A binder for a protein surface of strands and loops has to accommodate nonpolar side chains, exposed backbone groups and scattered charges together, and repay the cost of stripping water from the polar groups it covers. That was the problem set for a 70-residue helical minibinder by its target, a DUF35 domain-containing protein from Actinomycetes. Every structure and binding effect described here was computed rather than measured.

Target sequence: MAVTLCVPPRPGELCAPVRFLLRQDSVVLELTARHRITGVEWDEDEQAVAMLVEITDPQTARPVDVRIDVVKAGAPSADGRSRLIGRVVRDGRDYAVVGTYLGVVADEN

Starting binder: SEKERVLEELEKLFELLEEPKVRKNKKMRRAVRKRIVSIVDESTSLSGKAKKRLKNFVKVYKKANDSSNQ

Predicted complex (target, then binder):
């Protein structure tokens, strides 16, 4: 279990709470460089893993790509930069939600 | 400032997207997203780069929340 220290937004900064539905075993999400993943849970209504993220200052923070993998607990990880976001139970099985930072998205302006 | 007022209004709309009644209703989510884009497009206080980044973020949100099997 990871403990995340939150840095609150400064006055005048936009903070957008976002719920990402993870319907695939692996997905690349475009988040901002200033984000905080606050948790994962099973969403019964959507029948999907939901990842809760606070996005700070999306109008100015550079976009980054993060790969999110939903893997069975105990599956090996080949990427040493992967970090555990959280665990969720789906259909009676334990799954780990793992995030991997892929880098800054190019700014074409 | 006018920029701060616009950003505060946008923050409220992003929070509205996560209220249970709105989050569970695709039509309501679409209406709120359209309001966000309208405010961004009409703003004179946001730079062109800021507008592009905000509209891209709305697209990311839509993909994450509306694209079940789409």
């Amino acid at each position: 279990m990871a403990v995340t220290l939150c840095v609150p937004p400064r006055p005048g900064e936009l903070c957008a709470p976002v719920r990402f539905l993870l319907r695939q075993d692996s997905v690349v999400l475009e988040l901002t460089a200033r984000h905080r993943i606050t948790g994962v849970e099973w969403d019964e209504d959507e029948q999907a893993v939901a990842m809760l993220v606070e996005i700070t200052d999306p109008q100015t923070a550079r976009p980054v790509d993060v790969r999110i993998d939903v893997v069975k607990a105990g599956a090996p990880s080949a990427d040493g930069r992967s970090r555990l976001i959280g665990r969720v139970v789906r259909d009676g099985r334990d799954y780990a939600v793992v995030g991997t930072y892929l880098g800054v998205v190019a700014d074409e302006n | 400032s006018e920029k701060e007022r616009v950003l505060e209004e946008l923050e409220k709309l992003f929070e509205l997207l996560e209220e249970p009644k709105v989050r569970k209703n695709k039509k309501m989510r679409r209406a709120v997203r359209k309001r966000i884009v309208s405010i961004v497009d009409e703003s004179t206080s946001l730079s062109g780069k800021a507008k592009k980044r905000l509209k891209n973020f709305v697209k990311v949100y839509k993909k994450a929340n509306d694209s079940s099997n789409q």

Each variant was made from the incumbent, the best design up to that point. Residues belong to the binder unless marked as the target's.

## Variant 1: Glu18→Gln, Arg23→Tyr, Leu54→His

These mutations fell in helices 1, 2 and 4 of the starting design, which could not be placed reliably on the target. The variant was a poorer predicted binder. Its placement was also uncertain, leaving no contacts to explain the difference.

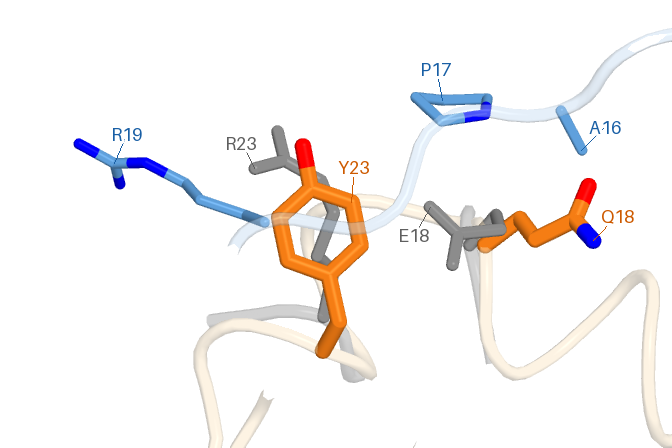
Glu18→Gln and Arg23→Tyr by target Ala16, Pro17 and Arg19, with the old binder laid onto the new pose (old side chains gray, new ones orange, target residues blue). In every panel, a dashed line is a polar contact in that particular model; some don't hold up in repeat predictions, and the text doesn't count them.

## Variant 2: Glu11→Ser, Asn56→Arg, Ser67→Asn

Glu11 in helix 1 became serine, while Asn56 and Ser67 in helix 4 became arginine and asparagine; none had assignable contacts beforehand. The modelled interface improved greatly, and all three mutations were carried forward.

The binder now had a defined pose. Ser11 hydrogen-bonded to the backbone of target Cys15. Arg56 lay against target Glu30 and Pro63, forming a salt bridge with the glutamate. Asn67 hydrogen-bonded to target Arg23 and the backbone of target Leu21. Such directional interactions could fix the binder's orientation, though this variant alone could not apportion the credit.

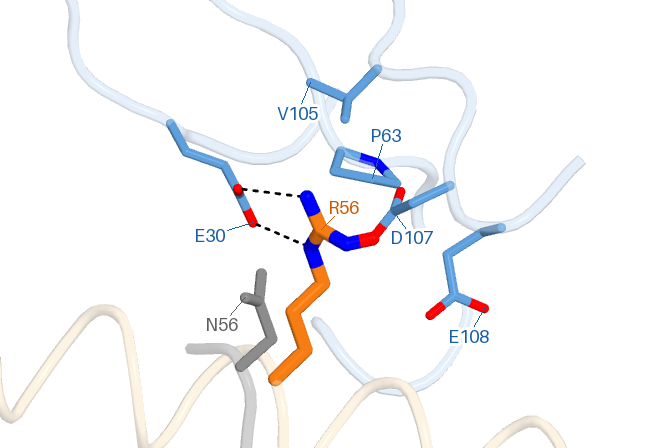
Asn56→Arg with target Glu30, Pro63 and Asp107.

## Variant 3: Arg56→Met

Methionine replaced the arginine that paired with target Glu30 and rested on target Pro63. This was predicted to be highly deleterious. Met56 only grazed target Glu30, and Val60 lost its contact with that residue. A long, flexible side chain was apparently insufficient without the positive charge.

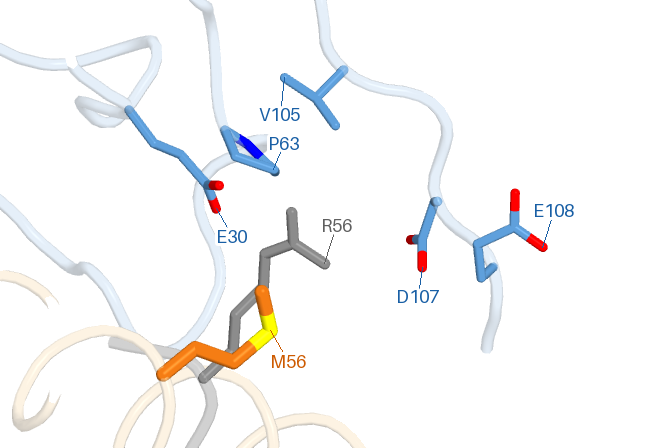
Arg56→Met with target Glu30, Pro63 and Asp107.

## Variant 4: Ser11→Asp

Ser11, hydrogen-bonded to the backbone of target Cys15, became aspartate. The variant was expected to be a much weaker binder. Asp11 kept a bond to that backbone and added contact with target Leu14, but Leu7 came away from target Gln59. A carboxylate may be costly to desolvate here, particularly near target Glu13.

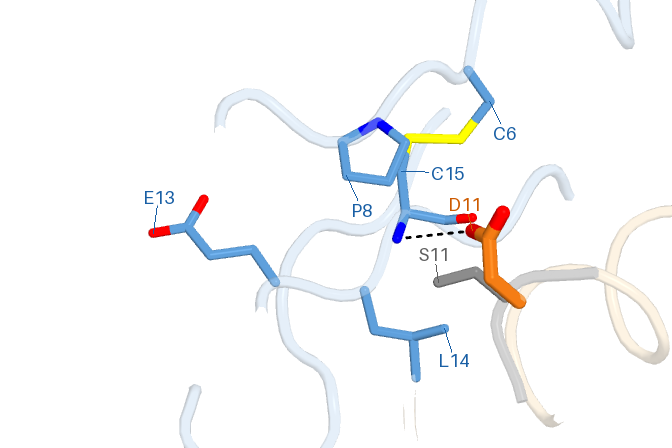
Ser11→Asp beside target Glu13, Leu14 and Cys15.

## Variant 5: Arg23→Trp

The binder's Arg23, in helix 2, lay against target Arg19 despite their like charges. Exchanging it for tryptophan was predicted to be harmful. The indole reached target Arg19, Leu21 and Glu46, while Asn67 lost its bond to the target Leu21 backbone. The bulky ring may have shifted the binder enough to outweigh any relief from repulsion.

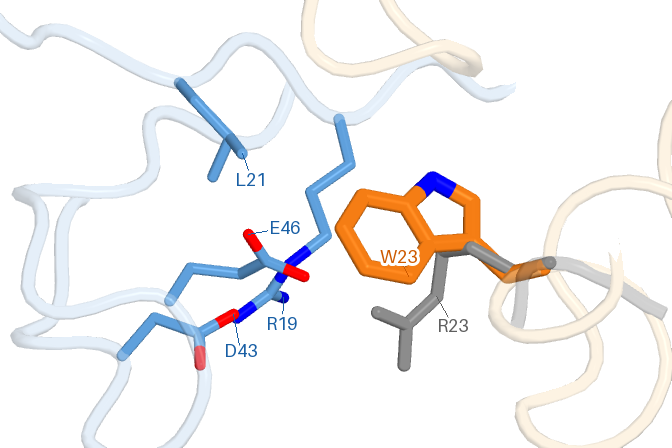
Arg23→Trp among target Arg19, Leu21 and Glu46.

## Variant 6: Arg23→Gln, Lys24→His, Leu54→Asn

Arg23 changed again, together with Lys24, which formed a salt bridge with target Asp45, and Leu54, which touched target Gln59. The modelled interface deteriorated sharply, and no dependable pose remained. Losing the ion pair or the leucine's packing could have contributed, but neither was tested alone.

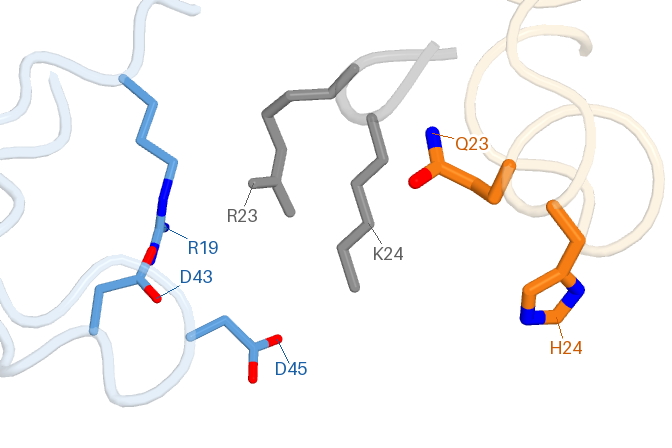
Arg23→Gln and Lys24→His, laid onto the incumbent's pose, near target Arg19, Asp43 and Asp45.

## Variant 7: Leu7→Tyr, Phe14→Leu, Arg53→Asp

In helix 1, Leu7 touched target Gln59, and Phe14 covered target Leu14 and Ala16. Arg53, in helix 4, ran along target Gln59, Thr60 and Arg62 and bonded to the threonine's backbone. Mutating all three gave a far poorer predicted binder that could not be placed with confidence. Aspartate is short and cannot donate arginine's hydrogen bonds, one plausible cause among several.

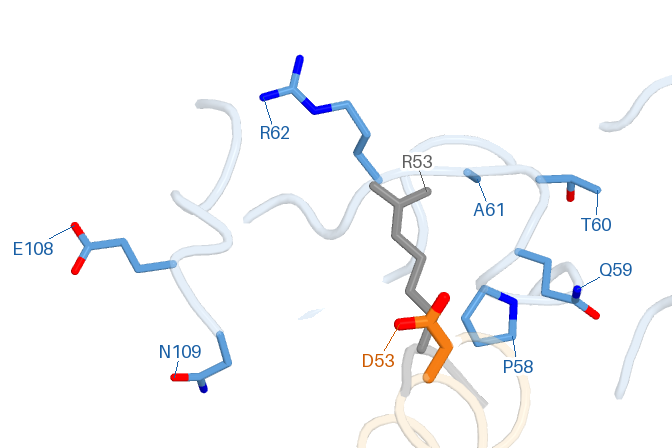
Arg53→Asp by the target loop from Pro58 to Arg62.

## Variant 8: Glu18→Trp

Glu18 in helix 1 lay across target Pro17, Val18 and Arg19, with a hydrogen bond to the arginine's backbone. With tryptophan there, the design was expected to be a weaker binder. Trp18 contacted target Leu5, Pro17 and Val18 but no longer the arginine, suggesting that an acidic side chain suited this spot better than a large ring.

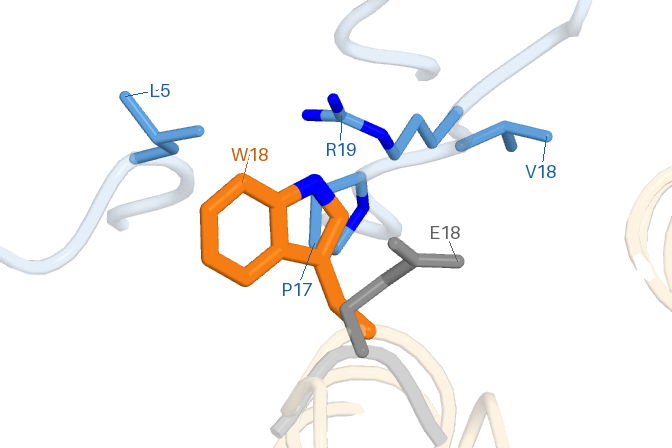
Glu18→Trp with target Leu5, Pro17, Val18 and Arg19.

## Variant 9: Asn67→Tyr

Tyrosine took the place of Asn67, the hydrogen-bonding partner of target Leu21 and Arg23. The mutation was predicted to be very harmful. Tyr67 merely brushed target Gln24, and the backbone of Ser68 picked up a bond to target Arg23. The ring probably could not fit where asparagine had, displacing the end of helix 4.

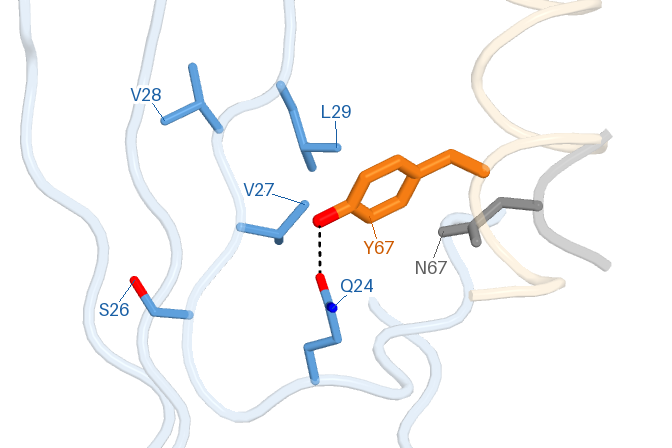
Asn67→Tyr near target Gln24, Ser26 and Val27, with the old binder laid onto the new pose.

## Variant 10: Arg53→Leu, Phe57→Met, Asn67→Trp

These mutations spanned helix 4, replacing the hydrogen-bonding Arg53 and Asn67 along with Phe57, which nestled against target Ala16, Val18, Ile55 and Pro58. The result was a much poorer predicted binder with no settled pose. Lost polar bonds, lost aromatic packing and bulk at position 67 were all possible reasons.

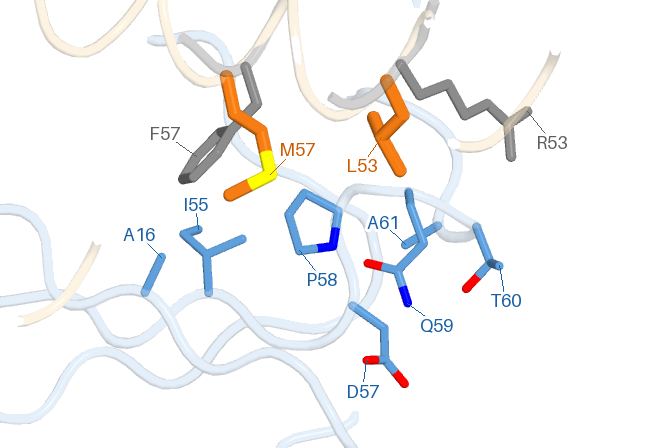
Arg53→Leu and Phe57→Met, superposed on the incumbent's pose, with target Ala16, Ile55, Pro58 and Thr60.

## Variant 11: Leu10→Glu, Phe14→Arg, Ala64→Leu

Leu10 and Phe14, both against target Leu14, became charged, and Ala64, against target Phe20, grew to leucine. The modelled interface deteriorated severely, and the binder's position became uncertain. Charges would be expected to sit badly on a nonpolar patch, although crowding at position 64 may also have mattered.

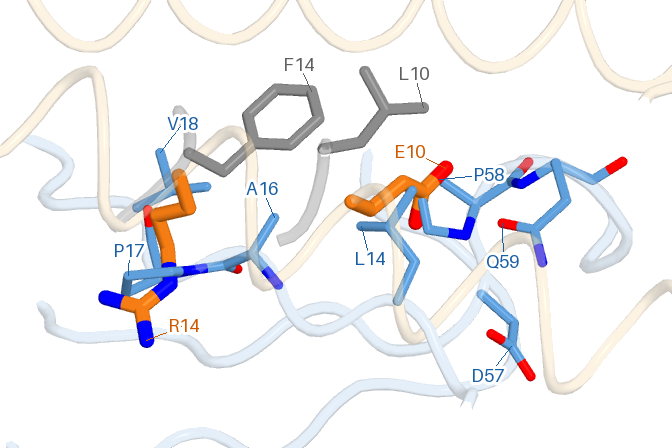
Phe14→Arg and Leu10→Glu, laid onto the incumbent's pose, near target Leu14, Ala16 and Pro58.

## Variant 12: Phe14→Met, Asn69→His, Gln70→Arg

Phe14, on target Leu14 and Ala16, changed along with two tail residues: Asn69 had no consistent partner, and Gln70 only skimmed target Glu46. The combination was predicted to be strongly deleterious. Met14 retained just target Ala16, Leu10 left target Leu14, and Asn67 lost its bond to target Leu21. Leu54 gained target Pro58, while the new tail made only glancing contacts. Poorer coverage of target Leu14 was a plausible, though not isolated, cause.

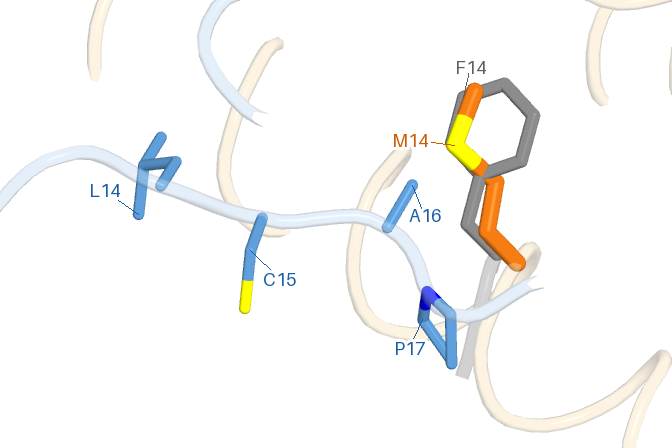
Phe14→Met beside target Leu14, Cys15, Ala16 and Pro17.

## Variant 13: Arg53→Trp

Arg53, lying along target Gln59, Thr60 and Arg62, was this time mutated alone. The tryptophan variant was expected to be a far weaker binder, and it had no reliable pose. This loop seemed to need a slender, flexible hydrogen-bond donor that a rigid indole could not imitate.

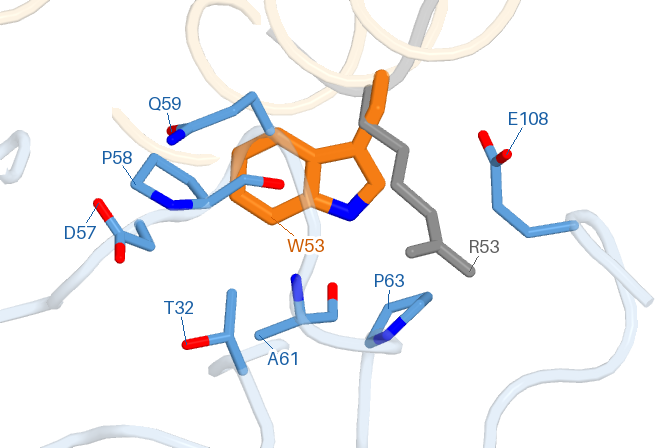
Arg53→Trp, superposed on the incumbent's pose, with target Pro58, Gln59 and Ala61.

## Variant 14: Lys49→Leu

Lys49 in helix 4, which had no lasting contact with the target, became leucine. The mutation was predicted to be neutral and was not kept. Leu49 scarcely reached target Gln59, consistent with a position at the fringe of the interface.

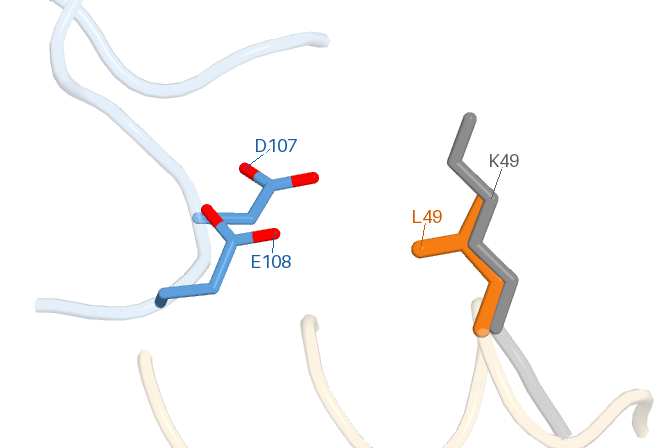
Lys49→Leu with target Asp107 and Glu108.

## Variant 15: Tyr61→Val

Tyr61 in helix 4 rested on target Pro17 and Val18 and hydrogen-bonded to the proline's backbone. Substituting valine was predicted to be highly beneficial, and this variant became the incumbent.

Val61 made only slight contact with target Val18, and Glu18 lost its bond to the target Arg19 backbone, so the local contacts did not explain the gain. Removing the ring may have let the helices settle more favorably; in the new model, Arg53 also formed a salt bridge with target Asp107.

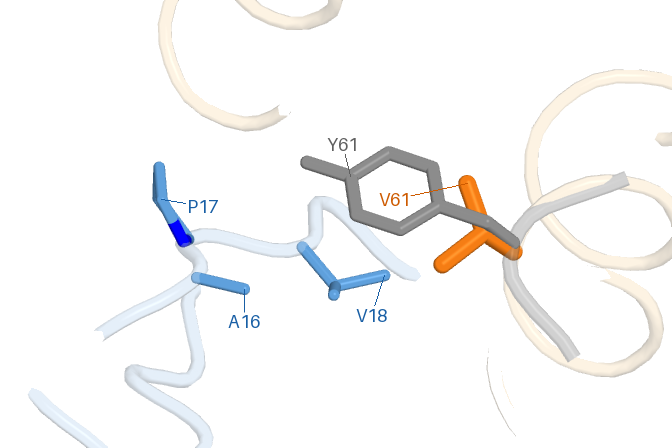
Tyr61→Val next to target Ala16, Pro17 and Val18.

## Variant 16: Asn67→Ala

Asn67, still bonded to target Leu21 and Arg23, was trimmed to alanine. The change was predicted to be harmless, and the incumbent kept its asparagine. Ala67 sat against target Leu21 and preserved the bond from its own backbone to target Arg23. Set beside the tyrosine variant, this suggested that compactness mattered more here than side-chain hydrogen bonds.

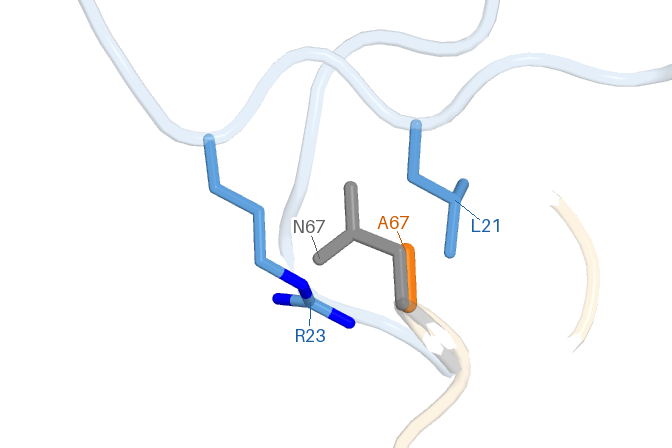
Asn67→Ala with target Leu21 and Arg23.

## Variant 17: Phe14→Val, Arg53→Gln, Ala64→Ile

Phe14 had covered target Leu14 and Ala16, Arg53 had engaged the target's Thr60 loop and Asp107, and Ala64 had faced target Phe20. Replacing them produced a much poorer predicted binder whose placement was unresolved. Reduced nonpolar coverage, a lost charge and added bulk could each have played a part.

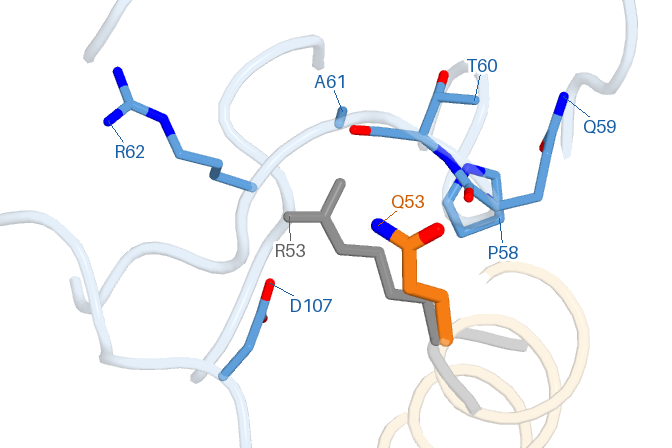
Arg53→Gln, laid onto the incumbent's pose, with target Gln59, Thr60, Arg62 and Asp107.

## Variant 18: Arg56→Met, Phe57→Met, Val60→His

This variant altered the middle of helix 4: Arg56 on target Glu30, Phe57 on the nonpolar patch around target Ile55, and Val60 on target Phe20 and Glu30. The modelled interface deteriorated greatly, leaving no trustworthy pose. Arg56→Met had been very damaging alone in the previous incumbent, so the other two mutations could not be judged.

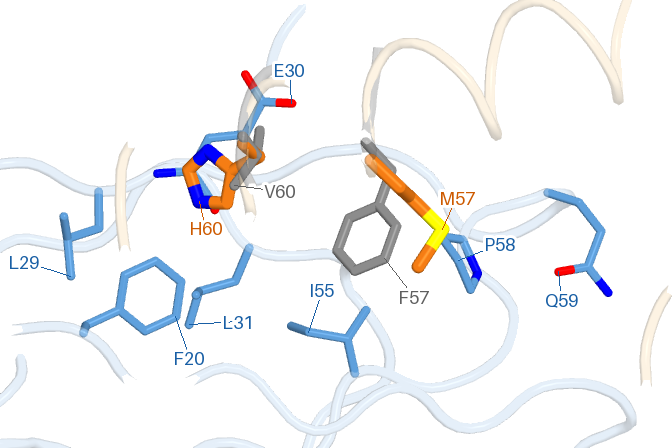
Phe57→Met and Val60→His, superposed on the incumbent's pose, with target Phe20, Glu30, Ile55 and Pro58.

## Variant 19: Leu7→Tyr, Arg56→Asp, Val60→Leu

Leu7, by now touching target Glu13, Leu14 and Gln59, was mutated with Arg56 and Val60, both neighbors of target Glu30. The variant was expected to be a weaker binder. Tyr7 and Leu60 kept their predecessors' partners, but Asp56 made no stable contact, and Arg53 lost its salt bridge with target Asp107. Charge reversal opposite target Glu30 was the likeliest cause, though it was not tested separately.

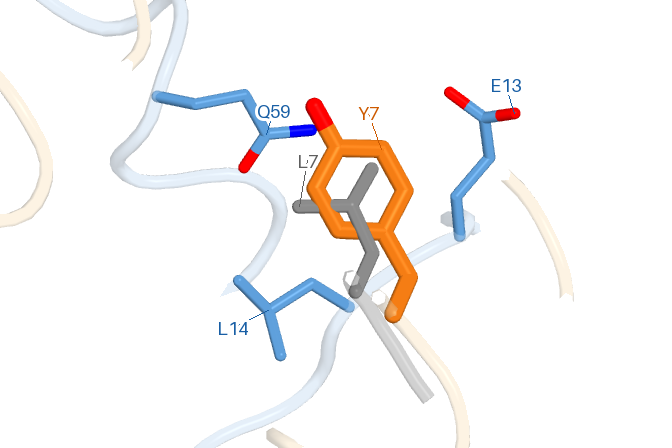
Leu7→Tyr with target Glu13, Leu14 and Gln59.

## The best design and what the target wanted

Variant 15, carrying Glu11→Ser, Asn56→Arg, Tyr61→Val and Ser67→Asn, ranked highest and was a far better predicted binder than the start.

Its sequence: SEKERVLEELSKLFELLEEPKVRKNKKMRRAVRKRIVSIVDESTSLSGKAKKRLKRFVKVVKKANDNSNQ

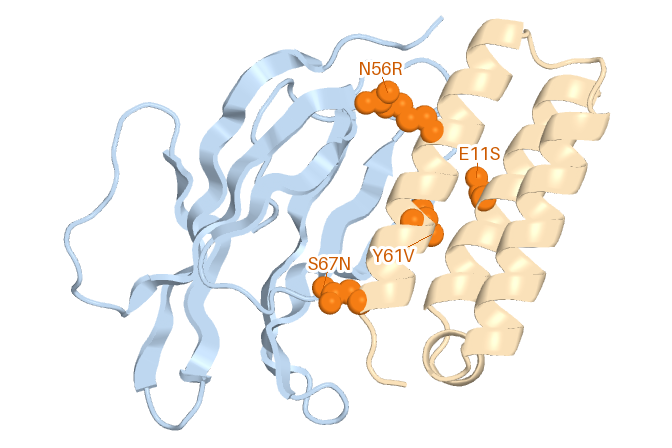
The whole final complex, with the target pale blue, the binder pale orange and the side chains that differ from the start as orange spheres.

The predictions favored two arginines on helix 4: Arg53 along the target's Thr60 loop and paired with target Asp107, and Arg56 paired with target Glu30. They also favored compact side chains, namely serine at 11 against the target Cys15 backbone, valine over tyrosine at 61, and asparagine or alanine at 67.

Nonpolar contact came from Leu7, Leu10 and Phe14 around target Leu14, Phe57 on target Ala16, Val18, Ile55 and Pro58, and Val60 and Ala64 on target Phe20. Lys24 added a salt bridge with target Asp45. These positions were only mutated in combination, so their individual requirements remained less certain.

The predictions disfavored removing either of those two arginines, placing an acid at 11, and putting large aromatic rings at 18, 23, 53, 61 or 67, even where a ring touched more of the target.